# Reading a nanobody's interface with Gar1

The starting design is a nanobody that sits against a strand and neighbouring loops of Gar1, an H/ACA RNA-protein complex protein from Sulfolobaceae. Every structure and binding effect described here is computed rather than measured.

Target sequence: MRSTKTIPIGEFESLVLGDKWLIRADSNFDYAKNDPSGLVLLDKNQRRVAKVLDVLGNVSKPYLLAEPMASIPSGKIFLEIPQRKHSRKNRR

Starting design: EVQLVESGGGVVQPGGSLRLSCAASGFIFRLFNMYWYRQAAGIERELIASISDRGIAQYVDSVKGRFTISRDNSENTMYLQMNSLRAEDTGLYYCAADRFDFRTSGPTKYWGQGTLVTVSS

Computed backbone of the complex, before any changes:
Amino acid sequence: MRSTKTIPIGEFESLVLGDKWLIRADSNFDYAKNDPSGLVLLDKNQRRVAKVLDVLGNVSKPYLLAEPMASIPSGKIFLEIPQRKHSRKNRR
Amino acid sequence: EVQLVESGGGVVQPGGSLRLSCAASGFIFRLFNMYWYRQAAGIERELIASISDRGIAQYVDSVKGRFTISRDNSENTMYLQMNSLRAEDTGLYYCAADRFDFRTSGPTKYWGQGTLVTVSS
Repeated sequence: MRSTKTIPIGEFESLVLGDKWLIRADSNFDYAKNDPSGLVLLDKNQRRVAKVLDVLGNVSKPYLLAEPMASIPSGKIFLEIPQRKHSRKNRR
Repeated sequence: EVQLVESGGGVVQPGGSLRLSCAASGFIFRLFNMYWYRQAAGIERELIASISDRGIAQYVDSVKGRFTISRDNSENTMYLQMNSLRAEDTGLYYCAADRFDFRTSGPTKYWGQGTLVTVSS
């Protein structure tokens, strides 16, 4: 059963703003077409470790700014891509 | 000109303790984030602990509760207190330092040469 998709996105690189994570992105994720802000980052054991706040850097050296939710992950970090399961209309 | 020199490594029995030091020179220490990495034989170097320029410490799960990172800005030195050591903690421990520079769109990280920690019976 599949409810979400995960893709490798990068590894922990640095601290910024005292306690936020800067993750060096090393995947072929297309930041020009997709905004990962608000999405969850997972460690190699699929545990939720951070939330993406913003994308920084330039097209050749992108970084993710992330709010920690757990301990710093060892090794590869993954982006959780939620699959939209339905559309609903709320006329309000 | 930038130097990070680790010391305090050695041989210790499981359950024992060691304190590592990283002496820094060639940059304004208080402005840099400091990090401990370790590398076991045949494995990629892994981050284990960090302490920001604001003094906020963070850890990976495998060392949380057993290791304590600290810094003394007046001595340009970072420390790692390692308690309850296990065989899996054996490896080469590296000091690293960086400071993000938005003008260059990324951090430049400096590395030490490492100090060996062996945990064996």

Numbering runs sequentially along each chain and follows no antibody scheme. Of the binder's three recognition loops, CDR1 uses N33 and Y35 to hydrogen-bond to the backbone of target L15. CDR2 covers the target loop from L17 to D19, and CDR3 lies over target E13, S14 and V16. In the binder's framework, L47 rests on target F12 and I72, while D61 forms a salt bridge with target R47.

Each trial makes a substitution in the baseline, the best design so far.

## CDR2 near target W21 and I72

Binder Q58 hydrogen-bonds to target W21 and the backbone of D19, and leans on I72. Would Q58N hurt the binder's grip?

Prediction: Yes, it would weaken binding. No reliable pose emerges. Asparagine keeps the amide but is one carbon shorter, so it may not reach the same partners.

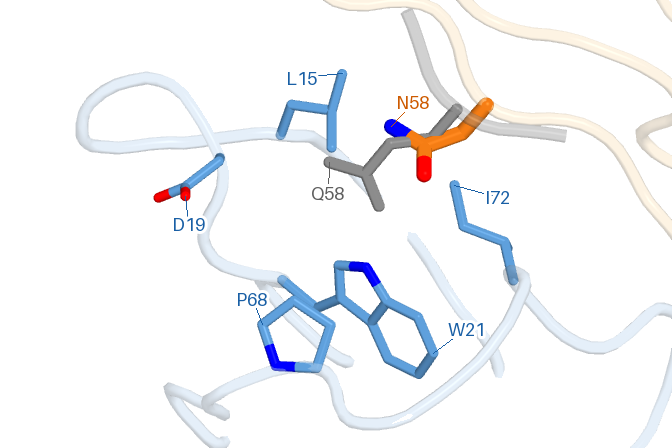
Q58N near target D19, W21 and I72, with the old side chain gray, the new one orange and target residues blue. In every panel, a dashed line is a polar contact in that particular model; the discussion ignores those that don't recur across predictions.

Next door, binder Y59 shares a backbone-to-backbone hydrogen bond with target I72. Is the effect of Y59K on affinity positive, negative or null?

Prediction: Negative, so the starting design remains the baseline. The variant's placement is uncertain. Lysine could offer the same backbone bond, so that contact does not explain the result.

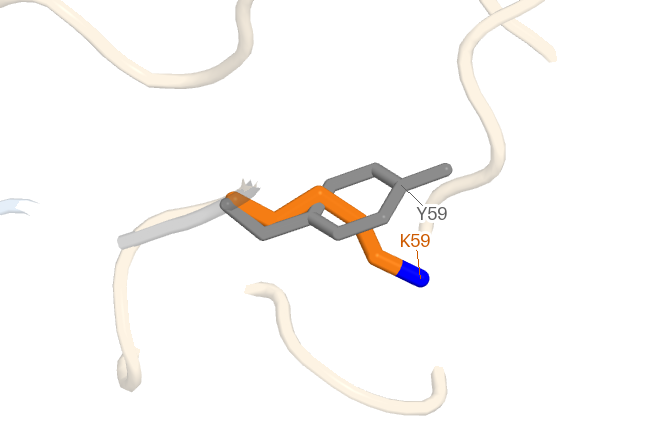
Y59K laid onto the baseline's pose, with no target residue close enough to draw.

## Along target E13 to D19

In CDR3, binder P107 rests against target E13, S14 and Y63. Is the P107L variant the better binder?

Prediction: Yes, it is predicted better, and P107L joins the baseline. L107 touches only target E13, but binder F102 now meets target V16, L17 and L56. Binder Y59 and V60 lose their contacts with target I72. Removing proline's backbone constraint may let CDR3 settle onto a hydrophobic patch.

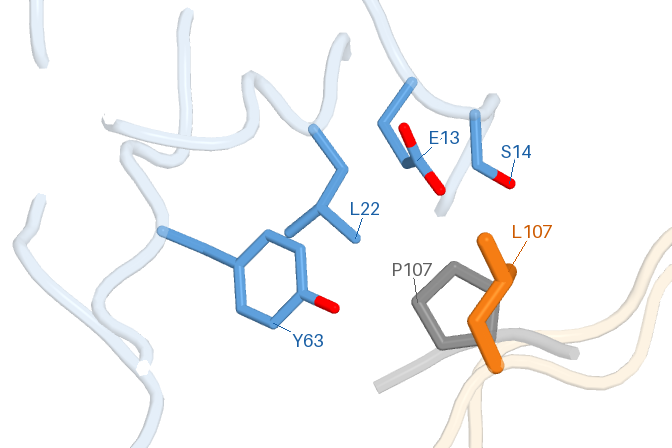
P107L with target E13, S14, L22 and Y63.

Binder I56, in CDR2, lies against target G18 and D19. Does I56R weaken or strengthen the grip?

Prediction: It weakens it. Arginine forms a salt bridge with target D19 but no longer touches G18. An exposed charge pair may be too small a return for losing isoleucine's close fit.

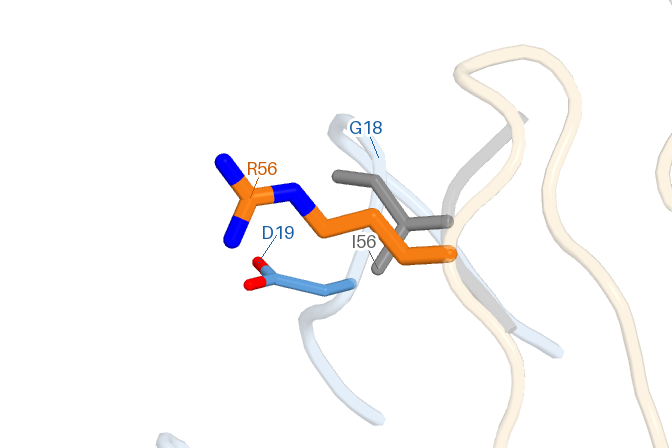
I56R beside target G18 and D19.

Binder D98, in CDR3, hydrogen-bonds to target S14. True or false: D98N would boost affinity?

Prediction: False; modelled affinity falls sharply. N98 keeps the bond to target S14 and adds one to the backbone of E13. However, binder K109 loses its own bond to that backbone, and binder Y35 and S52 lose packing against target L15 and G18, respectively. Aspartate's negative charge may help position K109, a job a neutral amide would do poorly.

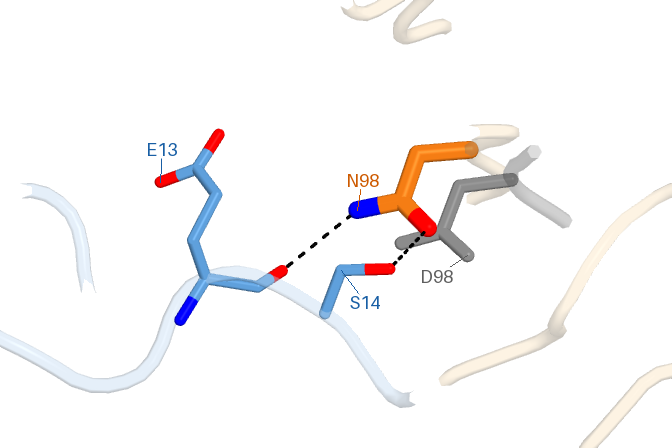
D98N beside target E13 and S14.

In the baseline carrying P107L, binder Q58 still bonds to target W21 and the D19 backbone, and touches I72. Would Q58N hurt the grip in this setting?

Prediction: Yes, binding is expected to be much weaker. The complex cannot be modelled with confidence, and the shorter reach is again a plausible cause.

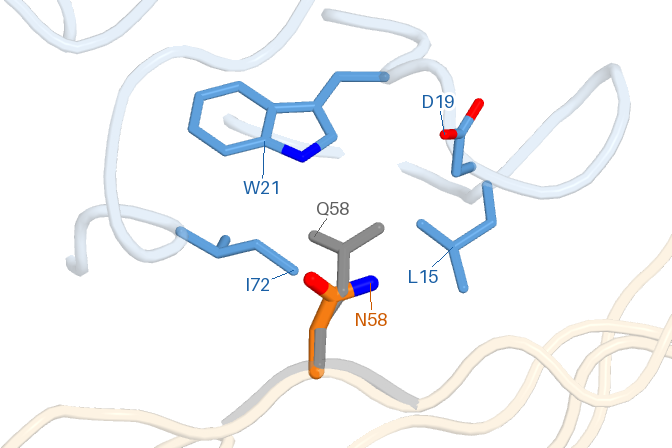
Q58N laid onto the baseline's pose, near target D19, W21 and I72.

Binder K109, in CDR3, hydrogen-bonds to the backbone of target E13. Is the effect of K109G positive, negative or null?

Prediction: Strongly negative, with no dependable pose to inspect. Glycine removes the long, charged side chain and frees the backbone, which could cost the bond and loosen CDR3.

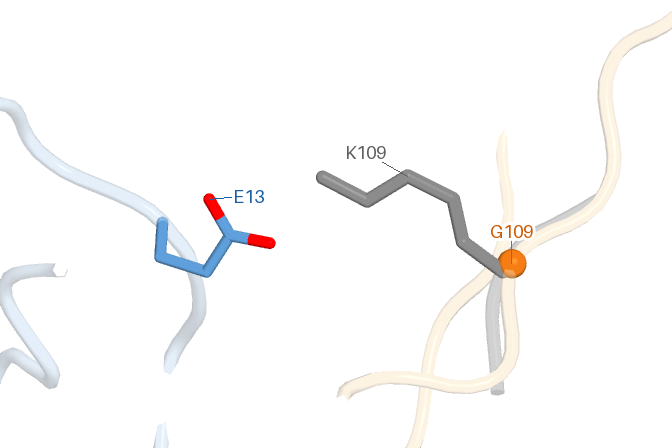
K109G laid onto the baseline's pose, beside target E13.

## The middle and base of CDR3

Binder F102 covers target V16, L17 and L56. Does F102L make a better binder?

Prediction: No, it is predicted comparable, and the baseline keeps F102. Leucine retains only the contact with target L17. This suggests that a smaller hydrophobic side chain can serve here, and that more contacts need not mean a better design.

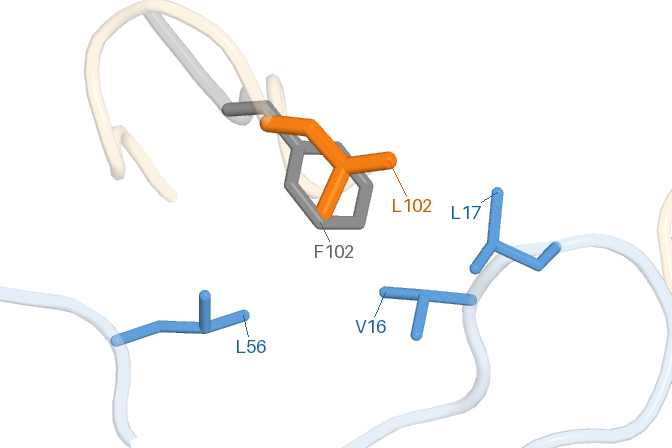
F102L with target V16, L17 and L56.

Binder G106 makes no lasting contact with the target. Does G106E weaken or strengthen the grip?

Prediction: It strengthens it, and the baseline becomes G106E+P107L. E106 has no consistent target partner either, so contacts do not explain the gain. Replacing flexible glycine might steady the loop.

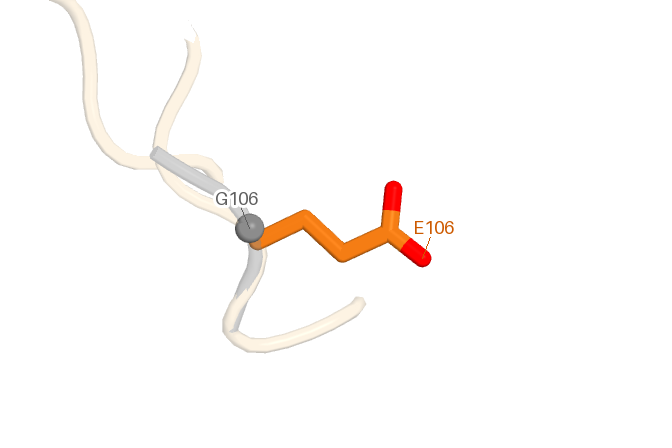
G106E, with no target residue close enough to draw.

At the loop's base, binder D98 touches target S14 and hydrogen-bonds to it. True or false: D98Y would raise affinity?

Prediction: False; computed affinity drops steeply. Tyrosine rests on target S14 without the hydrogen bond, and binder K109 again loses its bond to the target E13 backbone. As with asparagine, the missing charge may be responsible.

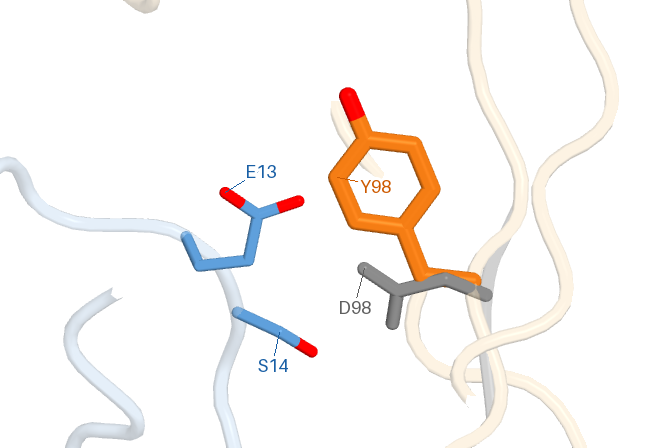
D98Y beside target E13 and S14.

## CDR2 against target G18

Binder S52 sits against target G18 and hydrogen-bonds to its backbone. Would S52T hurt the binder's hold?

Prediction: Yes, it would weaken binding. Threonine touches target L15 instead of G18, and binder R54 loses its contacts with target L17 and G18. Although the hydroxyl survives, the added methyl group probably disturbs a close fit between the loops.

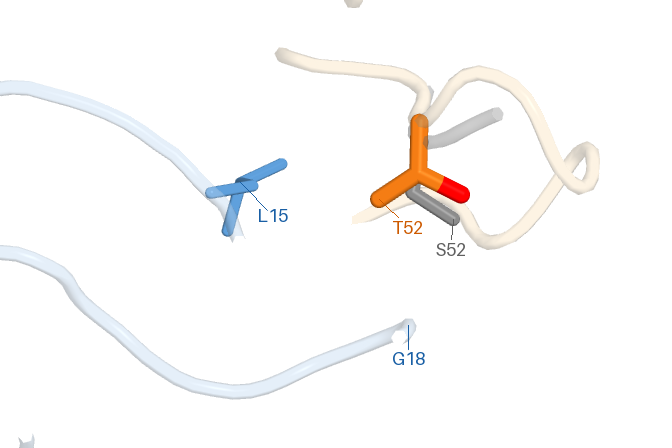
S52T with target L15 and G18.

S52W puts a large aromatic ring in place of the same serine beside target G18. Is its effect positive, negative or null?

Prediction: Strongly negative. No trustworthy arrangement of the complex emerges. Tryptophan is probably far too bulky to sit so near the target's backbone.

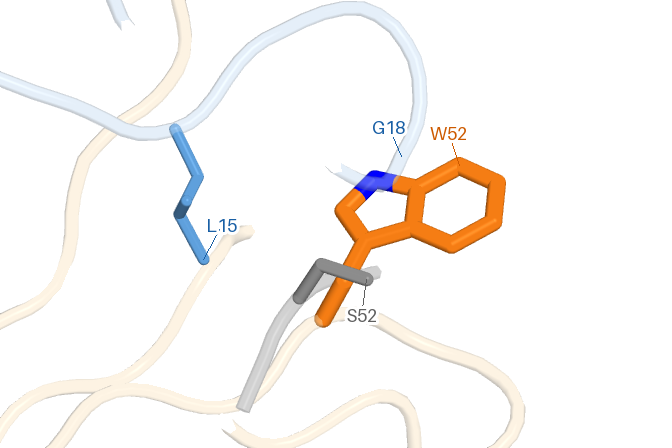
S52W with target L15 and G18.

S52E exchanges that serine, the partner of target G18, for a longer, acidic side chain. Is this variant the better binder?

Prediction: No, it is predicted far worse, and its pose is unresolved. All three replacements are larger than serine, which points to limited room. Glutamate may also be repelled by target D19. The baseline keeps S52.

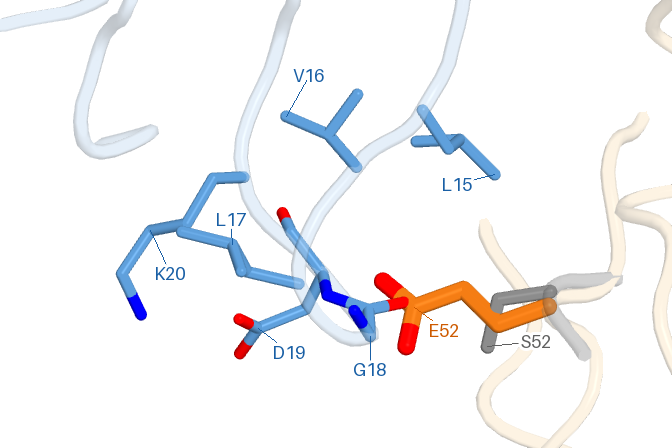
S52E laid onto the baseline's pose, with target L15 through K20.

## Around the target's central contact strand

Binder S105, in CDR3, only grazes target G57 and Y63. Does S105G weaken or strengthen the grip?

Prediction: It strengthens it, and S105G is carried forward. Glycine still only brushes those residues, but binder F100 now reaches target L56. Binder D98 also ends up near the like-charged target E13. Glycine may permit a turn that improves hydrophobic packing enough to outweigh any repulsion.

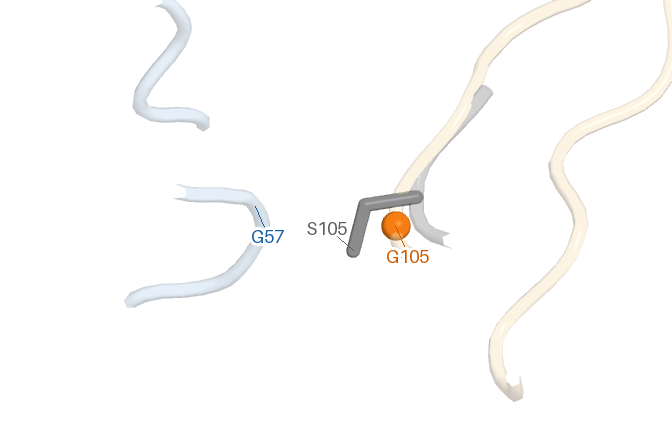
S105G near target G57.

In CDR1, binder N33 lies against target L15 and hydrogen-bonds to its backbone. True or false: N33D would boost affinity?

Prediction: False; expected affinity goes far down, and the binder cannot be placed reliably. Aspartate matches asparagine's size, but its side chain cannot donate a hydrogen bond. It may leave an unpaired charge against the target's backbone.

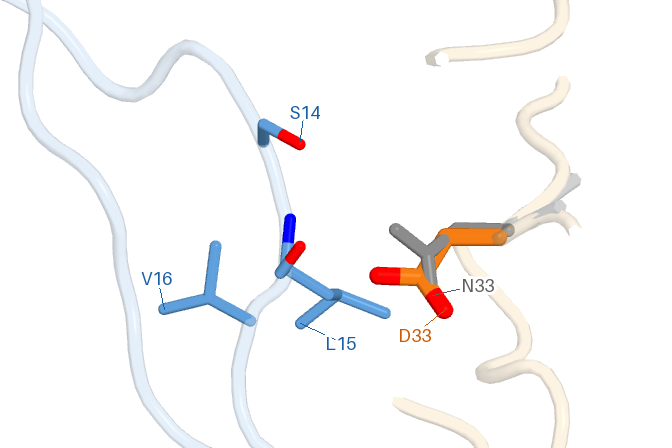
N33D laid onto the baseline's pose, with target S14, L15 and V16.

Binder D98 now sits near the negative charge of target E13 while bonding to S14. Would D98V hurt the grip?

Prediction: Yes, it would weaken binding greatly. Valine touches target S14 without a hydrogen bond. Binder L107 gains contact with target Y63, but binder F100 leaves target V16, and binder K109 loses its bond to the target E13 backbone. That last loss accompanies every replacement of D98, supporting the idea that aspartate organizes this corner.

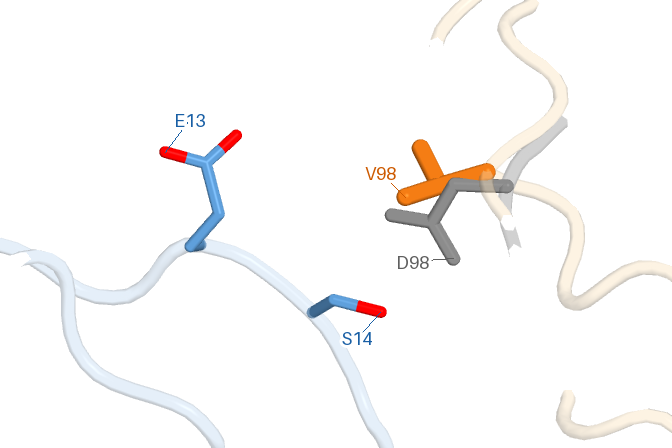
D98V beside target E13 and S14.

Binder D53, in CDR2, makes only glancing contact with target G18. Is the effect of D53G positive, negative or null?

Prediction: Strongly negative, so the baseline stands. G53 has no persistent target contact, while binder S52 and R54 lose packing against target L15 and G18, respectively. Aspartate probably helps hold CDR2 in shape for its neighbours.

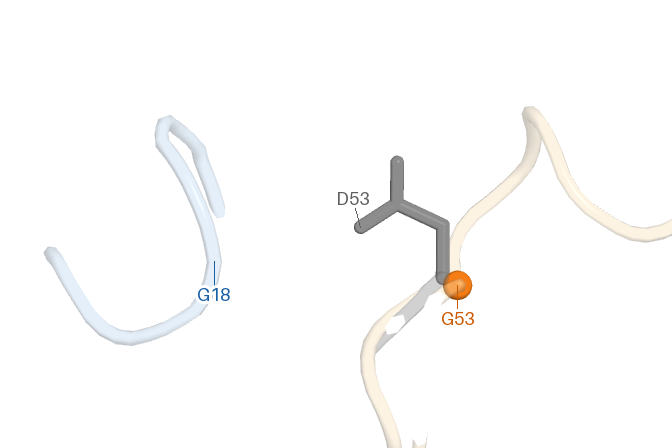
D53G near target G18.

## The whole interface

The best design in the series is S105G+G106E+P107L. It is predicted to bind far better than the start, and its interface is modelled with moderate confidence.

Final design: EVQLVESGGGVVQPGGSLRLSCAASGFIFRLFNMYWYRQAAGIERELIASISDRGIAQYVDSVKGRFTISRDNSENTMYLQMNSLRAEDTGLYYCAADRFDFRTGELTKYWGQGTLVTVSS

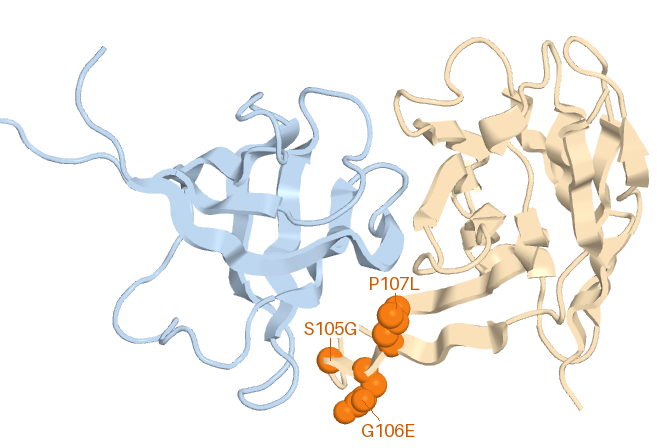
The final complex, with the target pale blue, the binder pale orange and the side chains that differ from the start as orange spheres.

Against this target, the predictions favor precise polar contacts along the stretch from E13 to D19, many of them to backbone. On the binder, that means an amide at N33, a small hydroxyl at S52, glutamine's reach at Q58, an acid at D98 and lysine at K109. Binder Y35, L47 and D61 also hold contacts in the final model, though no trial tests them.

The predictions also favor hydrophobic cover for target V16, L17, L22 and L56, supplied by binder F100 and F102, with leucine comparable at 102. Glycine, glutamate and leucine are preferred at binder positions 105 to 107, perhaps for the shape they give CDR3.

The changes they disfavor in the binder are enlarging S52, shortening Q58, neutralizing D98, putting glycine at D53 or K109, and adding charge through N33D, I56R or Y59K.